# A nanobody against an archaeal helix-turn-helix protein

The target is the RNA polymerase III subunit RPC82-related helix-turn-helix domain-containing protein from Candidatus Bathyarchaeota archaeon.

Target sequence: MEQLKKITNMDKVTLALLLEEGKARISDIQFHVTLSRRQIRSALTTLVHQEMVIYETSTANYMLI

Starting nanobody (VHH), numbered sequentially rather than by an antibody scheme: EVQLVESGGGLVQPGGSLTLSCAASGFTFSALLVAWYRQAPGKKRELVAFIKEDGSTGYMDSVKGRFTISRDNAKNSVYLQMNSLRAEDTAVYYCAAVNRRLPLHSWGQGTLVTVSS

Here is the predicted structure of the unmutated complex.
Amino acid sequence: MEQLKKITNMDKVTLALLLEEGKARISDIQFHVTLSRRQIRSALTTLVHQEMVIYETSTANYMLI
Amino acid sequence: EVQLVESGGGLVQPGGSLTLSCAASGFTFSALLVAWYRQAPGKKRELVAFIKEDGSTGYMDSVKGRFTISRDNAKNSVYLQMNSLRAEDTAVYYCAAVNRRLPLHSWGQGTLVTVSS
Repeated sequence: MEQLKKITNMDKVTLALLLEEGKARISDIQFHVTLSRRQIRSALTTLVHQEMVIYETSTANYMLI
Repeated sequence: EVQLVESGGGLVQPGGSLTLSCAASGFTFSALLVAWYRQAPGKKRELVAFIKEDGSTGYMDSVKGRFTISRDNAKNSVYLQMNSLRAEDTAVYYCAAVNRRLPLHSWGQGTLVTVSS
């Protein structure tokens, strides 16, 4: 698990968003990562705070800016 | 905006090697997380490998030990060295990048790799 020391949950969620062509719900992201929904939500909240991701309430999608 | 151009795809025999290149045009290449994805006909796109700004890398299990991702910040490029190619590696390969300092992401157009005996 050497890669886990340098690869953050935010990295994993970012890569999942890229795989979903920049737009995904938590359930879509969970399919690609070994993170709990709580861990995914925490990473997404941080990404939104950093203005790297936008949350769309009408569809529950998170989108890479 | 970061623009990405893939190259290096082609037809190769099983067991062969190819090097894919992803050339980025953008002012902050060193801030990019860059990933290679692939999509085989009729299948969903999957992550192959990625490289972070600090040079740390990750690979999917099926390519680990056969593929190596690297970056050359002076040339604004990321490379995917593919060795011991198998028929199941046949796919269109895409590079994608996320700028970790500006809210920008980008995809390349794709490069076809065909592994056929």

Every structure and effect described here comes from a computed prediction of the interface, not from measurement.

## The face over the target helix

The first design makes the edit L33I in the binder's CDR1, and predicted binding is weaker. Leu33 rests against Leu15 on a target helix, whereas the isoleucine variant cannot be placed reliably on the target. The two side chains are the same size, so the likely difficulty is shape: isoleucine branches closer to the backbone. The starting sequence remains the current lead, and only edits that improve on the lead are carried forward.

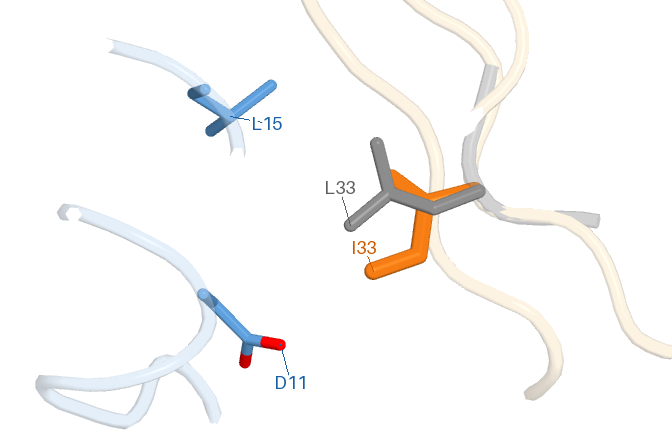
L33I laid onto the lead's pose near target Asp11 and Leu15, with the old side chain gray, the new one orange and target residues blue. Throughout, dashed lines are the polar contacts of just the one model drawn; the discussion ignores those that don't recur across predictions.

Pairing G58T in CDR2 with V98Y in CDR3 is computed to be unfavorable. In the current lead, Gly58 has no steady contact and Val98 sits against target Thr14 and Leu18. The variant has no dependable pose. A tyrosine ring may be too large for the space valine fills, although the effects of the two edits cannot be separated.

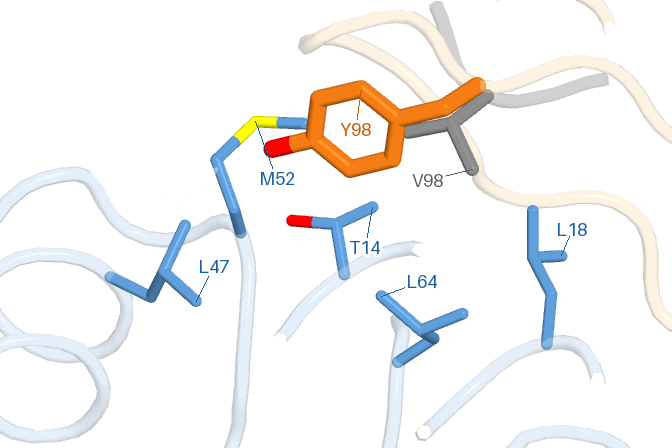
V98Y laid onto the lead's pose among target Thr14, Leu18, Leu47, Met52 and Leu64.

## CDR3 and the surface around target Met52 and Ile65

With P103K in CDR3, computed binding stays about level. Pro103 lies against target Ile65, while the longer lysine leans on target Glu51 and Met52 instead. Binder Ala96 also loses its contact with target Leu18. One set of contacts appears to be traded for another of similar worth, and proline is retained.

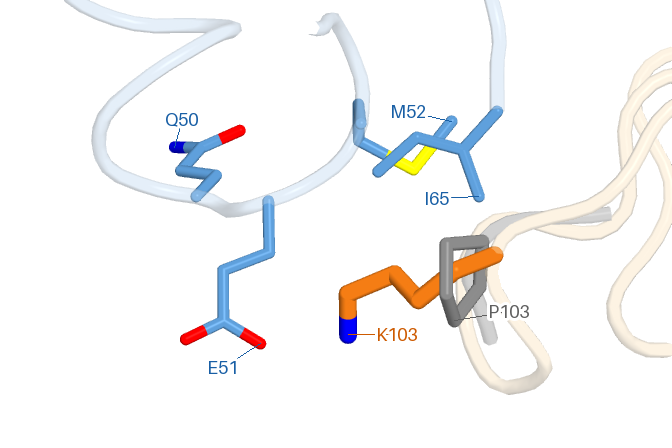
P103K with target Gln50, Glu51, Met52 and Ile65.

R100H, in the same loop, leaves the modelled interface about as good as before. Arg100 only grazes target Met52, and histidine does the same. A long, positively charged side chain therefore seems dispensable here in the current lead.

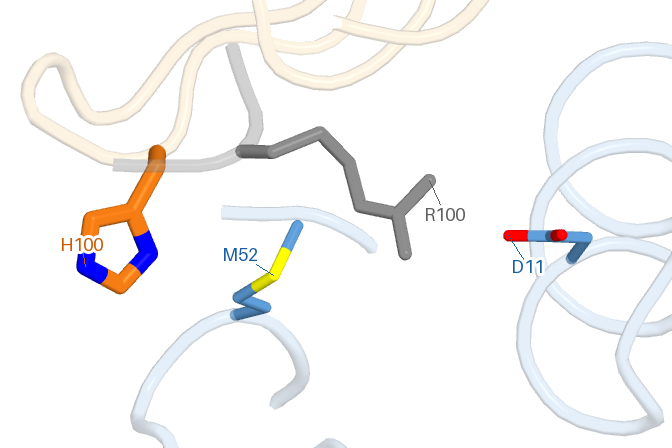
R100H beside target Asp11 and Met52.

The next design tries R100Q, with no appreciable change in predicted binding. The neutral glutamine keeps the glancing contact with target Met52 and also brushes target Asp11. Neither amounts to firm packing, which fits a position that accepts several polar side chains. Arg100 stays.

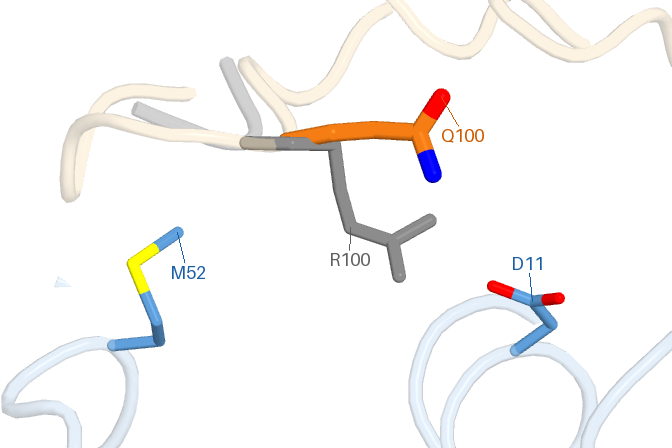
R100Q beside target Asp11 and Met52.

When A35W in CDR1 is combined with P103Y, the modelled interface deteriorates. Ala35 lies just within reach of target Leu15, and Pro103 meets target Ile65. What the two aromatic replacements touch is uncertain, because the variant finds no clear placement. Tryptophan could crowd the helix, or tyrosine could disturb CDR3, and either might account for the loss.

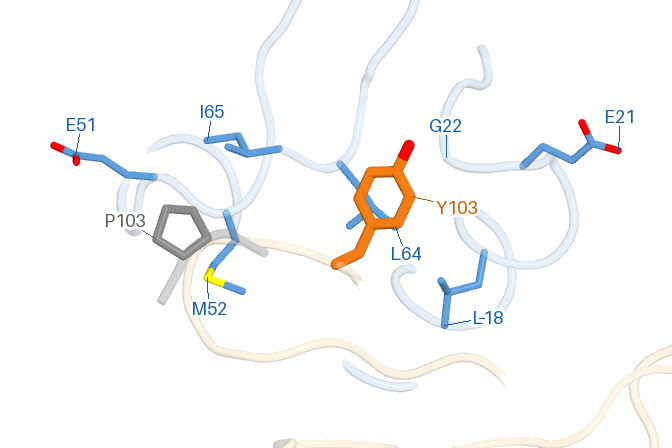
P103Y laid onto the lead's pose with target Leu18, Glu21, Gly22, Glu51, Met52, Leu64 and Ile65.

T57N in CDR2 together with H105M in CDR3 is predicted to weaken binding. Thr57 makes only marginal contact with target Ile7, but the His105 ring lies against both Leu18 on the target helix and Leu64 on a target strand. No trustworthy pose emerges for the variant. A flexible methionine may bridge those leucines less well than a flat ring, though the edit at position 57 could also contribute.

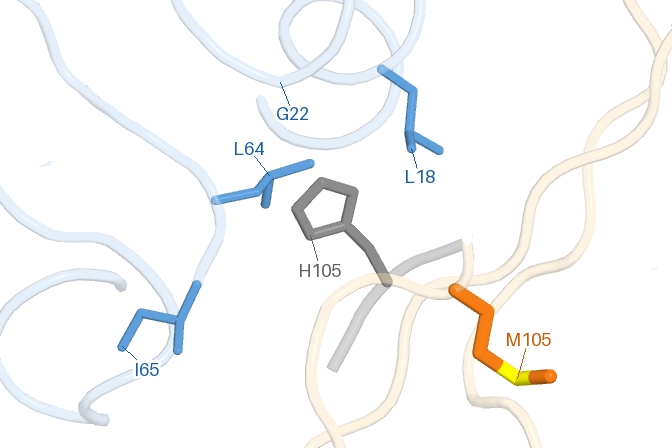
H105M laid onto the lead's pose with target Leu18, Gly22, Leu64 and Ile65.

## CDR2 and CDR3 on either side of the helix

Computed binding goes down for the design carrying K52E in CDR2 and R100Y in CDR3. Lys52 forms a salt bridge with target Asp11, while Arg100 scarcely reaches target Met52. The variant's contacts are unresolved, but glutamate would replace an attractive pair of charges with two neighboring carboxylates. That makes K52E the likelier cause, particularly as position 100 has tolerated other edits, although tyrosine there is not tested alone.

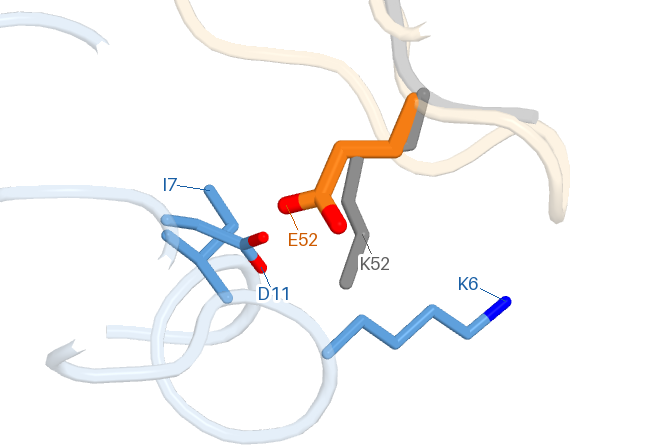
K52E laid onto the lead's pose near target Lys6, Ile7 and Asp11.

S56F in CDR2 is computed to be roughly neutral. Ser56 has no persistent partner, whereas phenylalanine settles against target Lys5 and Lys6, whose long side chains offer some nonpolar surface. Added contact at this flexible, charged edge seems to be worth little, and the edit is not kept.

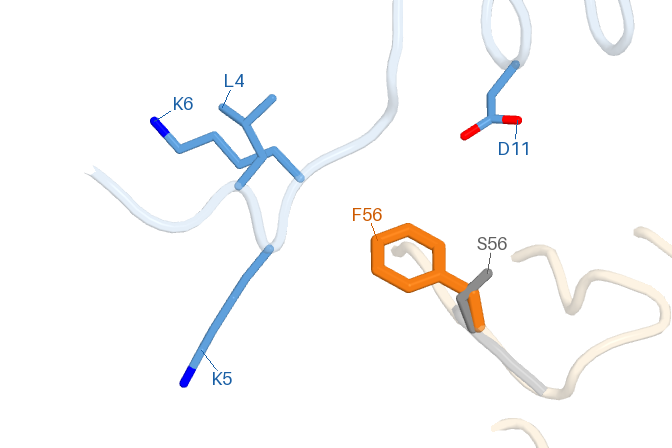
S56F with target Leu4, Lys5, Lys6 and Asp11, the earlier binder laid onto the new pose.

Back in CDR3, P103I makes predicted binding weaker. The contact between proline and target Ile65 gives way to a complex with no well-defined arrangement. Isoleucine is amply hydrophobic, so nonpolar character alone appears insufficient here. Its branched shape may fit the loop less well than proline's compact ring.

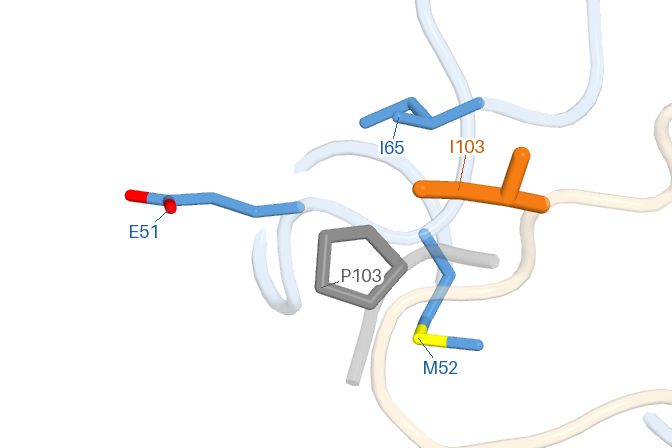
P103I laid onto the lead's pose near target Glu51, Met52 and Ile65.

The single edit K52N is computed to be unfavorable. Asparagine is shorter than lysine and uncharged, so it cannot reproduce the salt bridge to target Asp11. The variant's placement is too uncertain to assign new contacts, but this design isolates position 52 and suggests that lysine's charge, its reach or both matter.

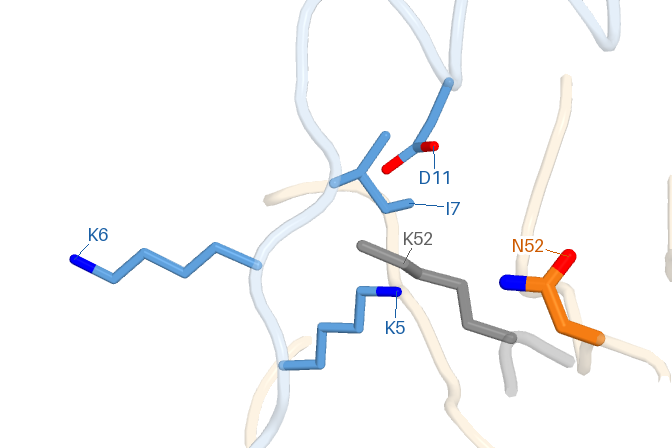
K52N with target Lys5, Lys6, Ile7 and Asp11.

A design joining G58T to the CDR3 edit A96L is predicted to weaken binding. Gly58 has no regular partner, while the methyl group of Ala96 already touches target Leu18. Leucine may overfill that spot, though no reliable pose is available to confirm a clash. Both designs containing G58T fare worse, so the threonine may share responsibility.

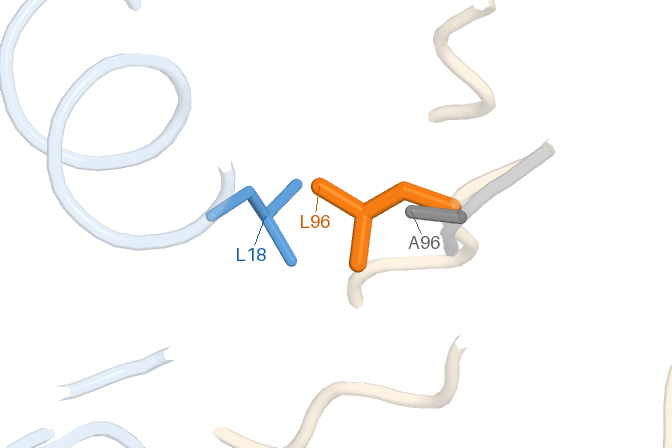
A96L laid onto the lead's pose against target Leu18.

With P103L, computed binding goes down. Proline's packing against target Ile65 again has no identifiable replacement, since the variant does not settle into a definite position. Moving the branch farther from the backbone than in isoleucine does not help, which suggests that the difficulty extends to larger hydrophobic side chains generally.

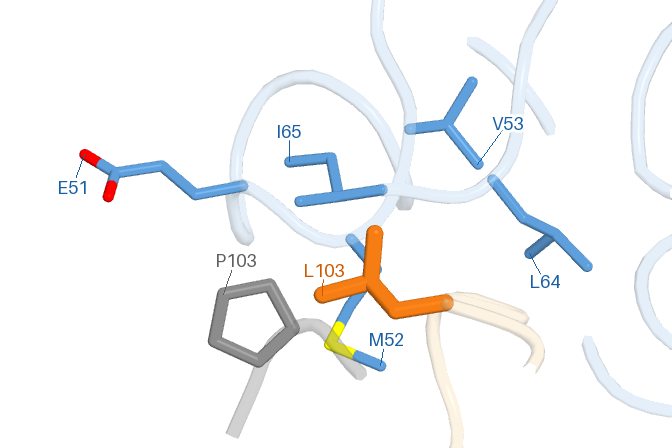
P103L laid onto the lead's pose with target Glu51, Met52, Val53, Leu64 and Ile65.

## The edge of CDR2 and the target's C-terminal end

Y59T in CDR2 has little effect on predicted binding. Neither tyrosine nor threonine holds a steady contact with the target, so removing the ring apparently costs the interface nothing of note. The current lead keeps Tyr59.

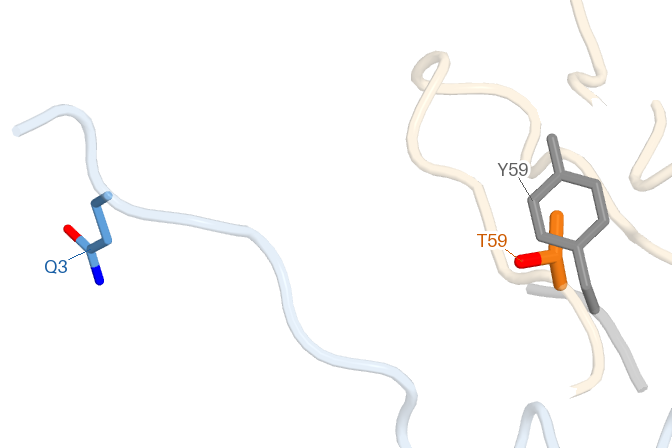
Y59T with target Gln3.

For G58S combined with L104Y in CDR3, computed binding is essentially unchanged. Ser58, like glycine, has no lasting contact, and Tyr104 skims target Ile65 much as leucine does. Binder Lys52 gains packing against target Ile7, but no net benefit follows and neither edit is retained.

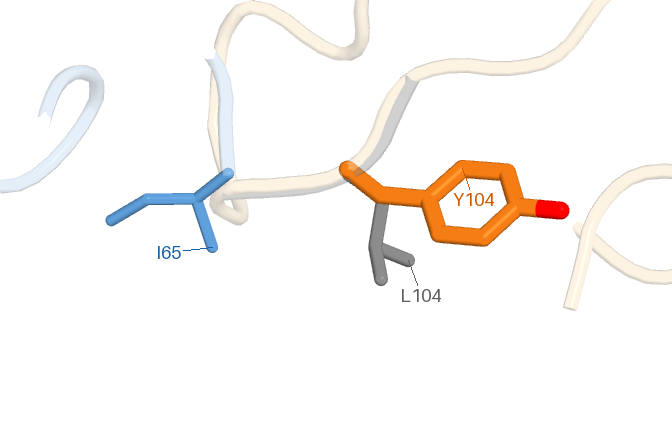
L104Y beside target Ile65.

The edit L104S is predicted to strengthen binding greatly. Serine, like leucine, makes only slight contact with target Ile65, but the neighboring binder residue, His105, gains a backbone-to-backbone hydrogen bond with that same isoleucine. A plausible reading is that a small polar side chain lets this stretch of CDR3 lie against the end of the target chain in a way that bulky leucine and tyrosine do not. An edit can thus matter through the main chain next to it. This design becomes the current lead.

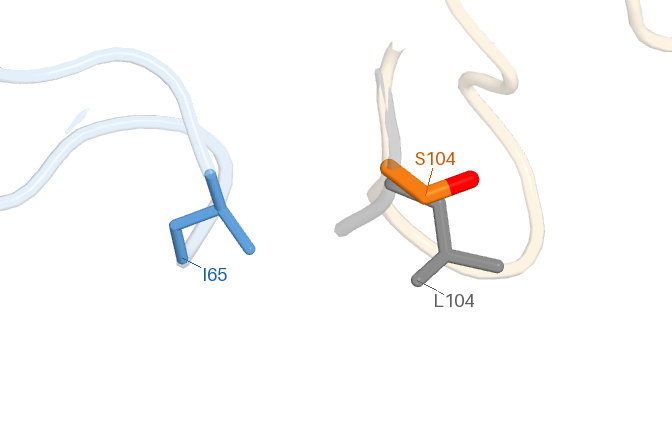
L104S beside target Ile65.

On the lead that now carries Ser104, P103M makes predicted binding much weaker. Pro103 here touches both Met52 and Ile65 of the target. Methionine keeps the Ile65 contact but exchanges target Met52 for the charged Glu51. A poorer nonpolar match and the loss of proline's backbone restraint may both contribute. Lysine was tolerated in the earlier background, however, so proline is not always required, and the contacts only partly explain so large a drop.

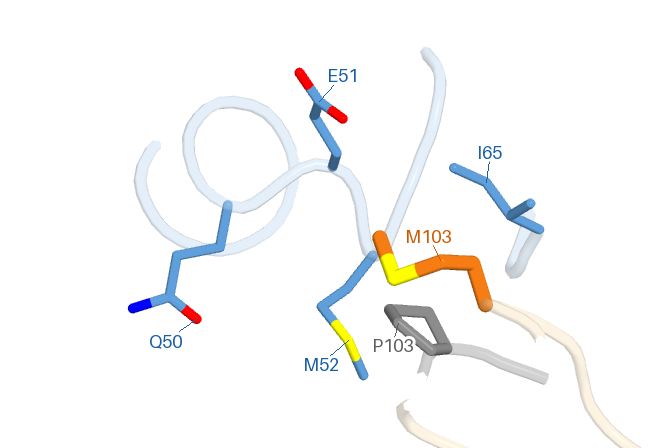
P103M with target Gln50, Glu51, Met52 and Ile65.

With the two CDR3 edits R101V and H105W, the modelled interface improves. Position 101 has no steady target contact as either arginine or valine. Trp105 preserves histidine's packing against target Leu18 and Leu64, and its larger ring system extends to target Glu21 and Gly22. The hydrogen bonds to the backbone of target Ile65 give way to one with the backbone of target Leu64.

Nearby, binder framework residue Trp107 gains a hydrogen bond to the backbone of target Leu18 and packs against target Leu19. Broader coverage of this nonpolar patch is the likeliest source of the gain, but no design separates H105W from R101V. Both edits join L104S in the current lead.

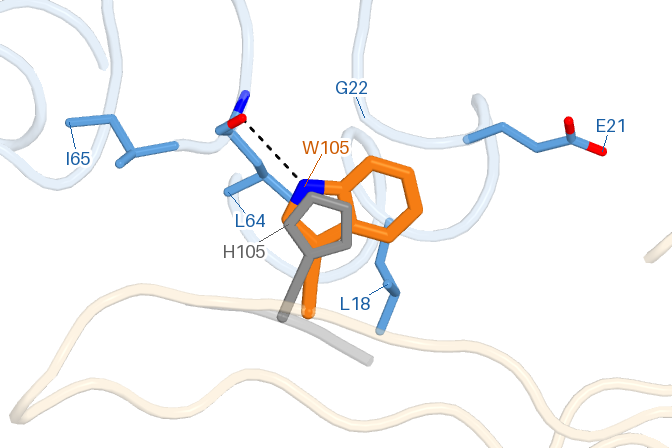
H105W among target Leu18, Glu21, Gly22, Leu64 and Ile65.

## The polar site at target Asp11

When K52N is made in this lead, computed binding goes down sharply. Lys52 here forms the salt bridge with target Asp11, lies against target Ile7 and Asp11, and donates a hydrogen bond to the backbone of target Lys6. Asparagine offers only a hydrogen bond to Asp11.

The changes spread across the interface. Binder Leu33 gains contact with target Asp11 and Thr14, and binder Ala35 with target Leu15. Meanwhile, binder Phe50 parts from target Ile7, binder Ala96 parts from target Leu18, and binder Trp105 loses its hydrogen bond to target Leu64. The shorter side chain appears to shift how the binder sits, without making up for the lost ion pair. Lys52 is retained.

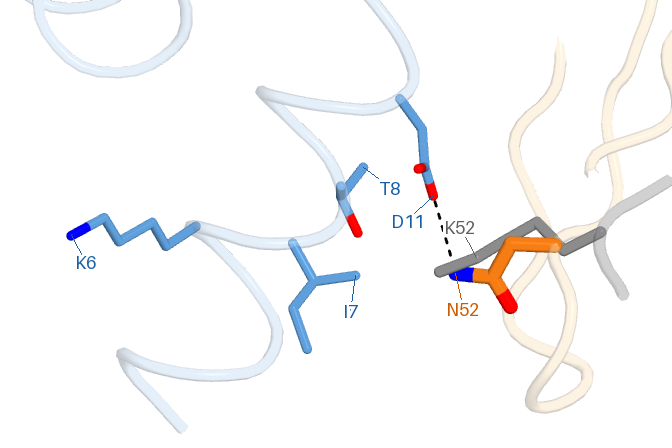
K52N with target Lys6, Ile7, Thr8 and Asp11.

## The interface as a whole

The best design overall carries R101V, L104S and H105W. Its predicted binding is far stronger than that of the starting nanobody, and its interface is modelled with confidence.

Final sequence: EVQLVESGGGLVQPGGSLTLSCAASGFTFSALLVAWYRQAPGKKRELVAFIKEDGSTGYMDSVKGRFTISRDNAKNSVYLQMNSLRAEDTAVYYCAAVNRVLPSWSWGQGTLVTVSS

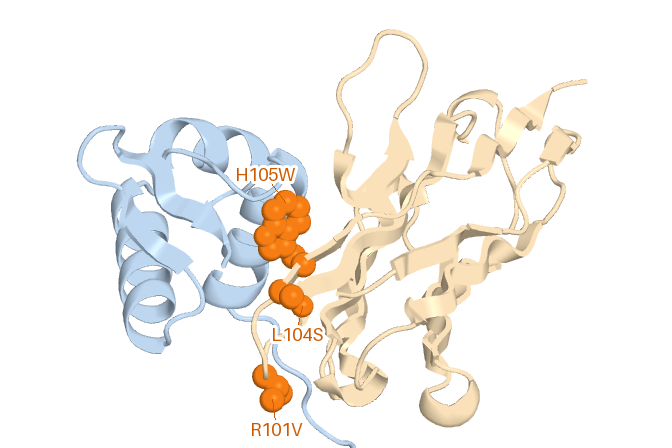
The final complex, with the target pale blue, the binder pale orange and the side chains changed by R101V, L104S and H105W as orange spheres.

The predictions favor a closely fitted, largely nonpolar surface over the target helix. Binder Leu33, Leu47 and Phe50 surround target Leu15, while binder Ala96 and Val98 meet target Leu18. The framework supplies much of this surface: Tyr37 and Trp107 cover target Leu18 and Leu19 and hydrogen-bond to the helix backbone, and Arg45 also rests on target Leu19. Leucine is preferred to isoleucine at binder position 33. Added bulk at positions 35, 96 and 98 looks risky, although that evidence comes only from paired edits.

Beside this surface, the predictions favor a long, positively charged side chain at binder position 52, facing target Asp11. Asparagine falls short of lysine in both backgrounds, and an acidic residue is probably best avoided. Binder Arg100 also forms a salt bridge with Asp11 in the final model, though it is replaceable in the starting design.

Toward the target's C-terminal end, the favored CDR3 has compact proline at 103, small polar serine at 104 and broad aromatic tryptophan at 105, the last tested only alongside Val101. Isoleucine, leucine and methionine at 103 all weaken predicted binding. At the periphery, the edits tried at binder positions 56 and 59 make little computed difference, even when they add contact.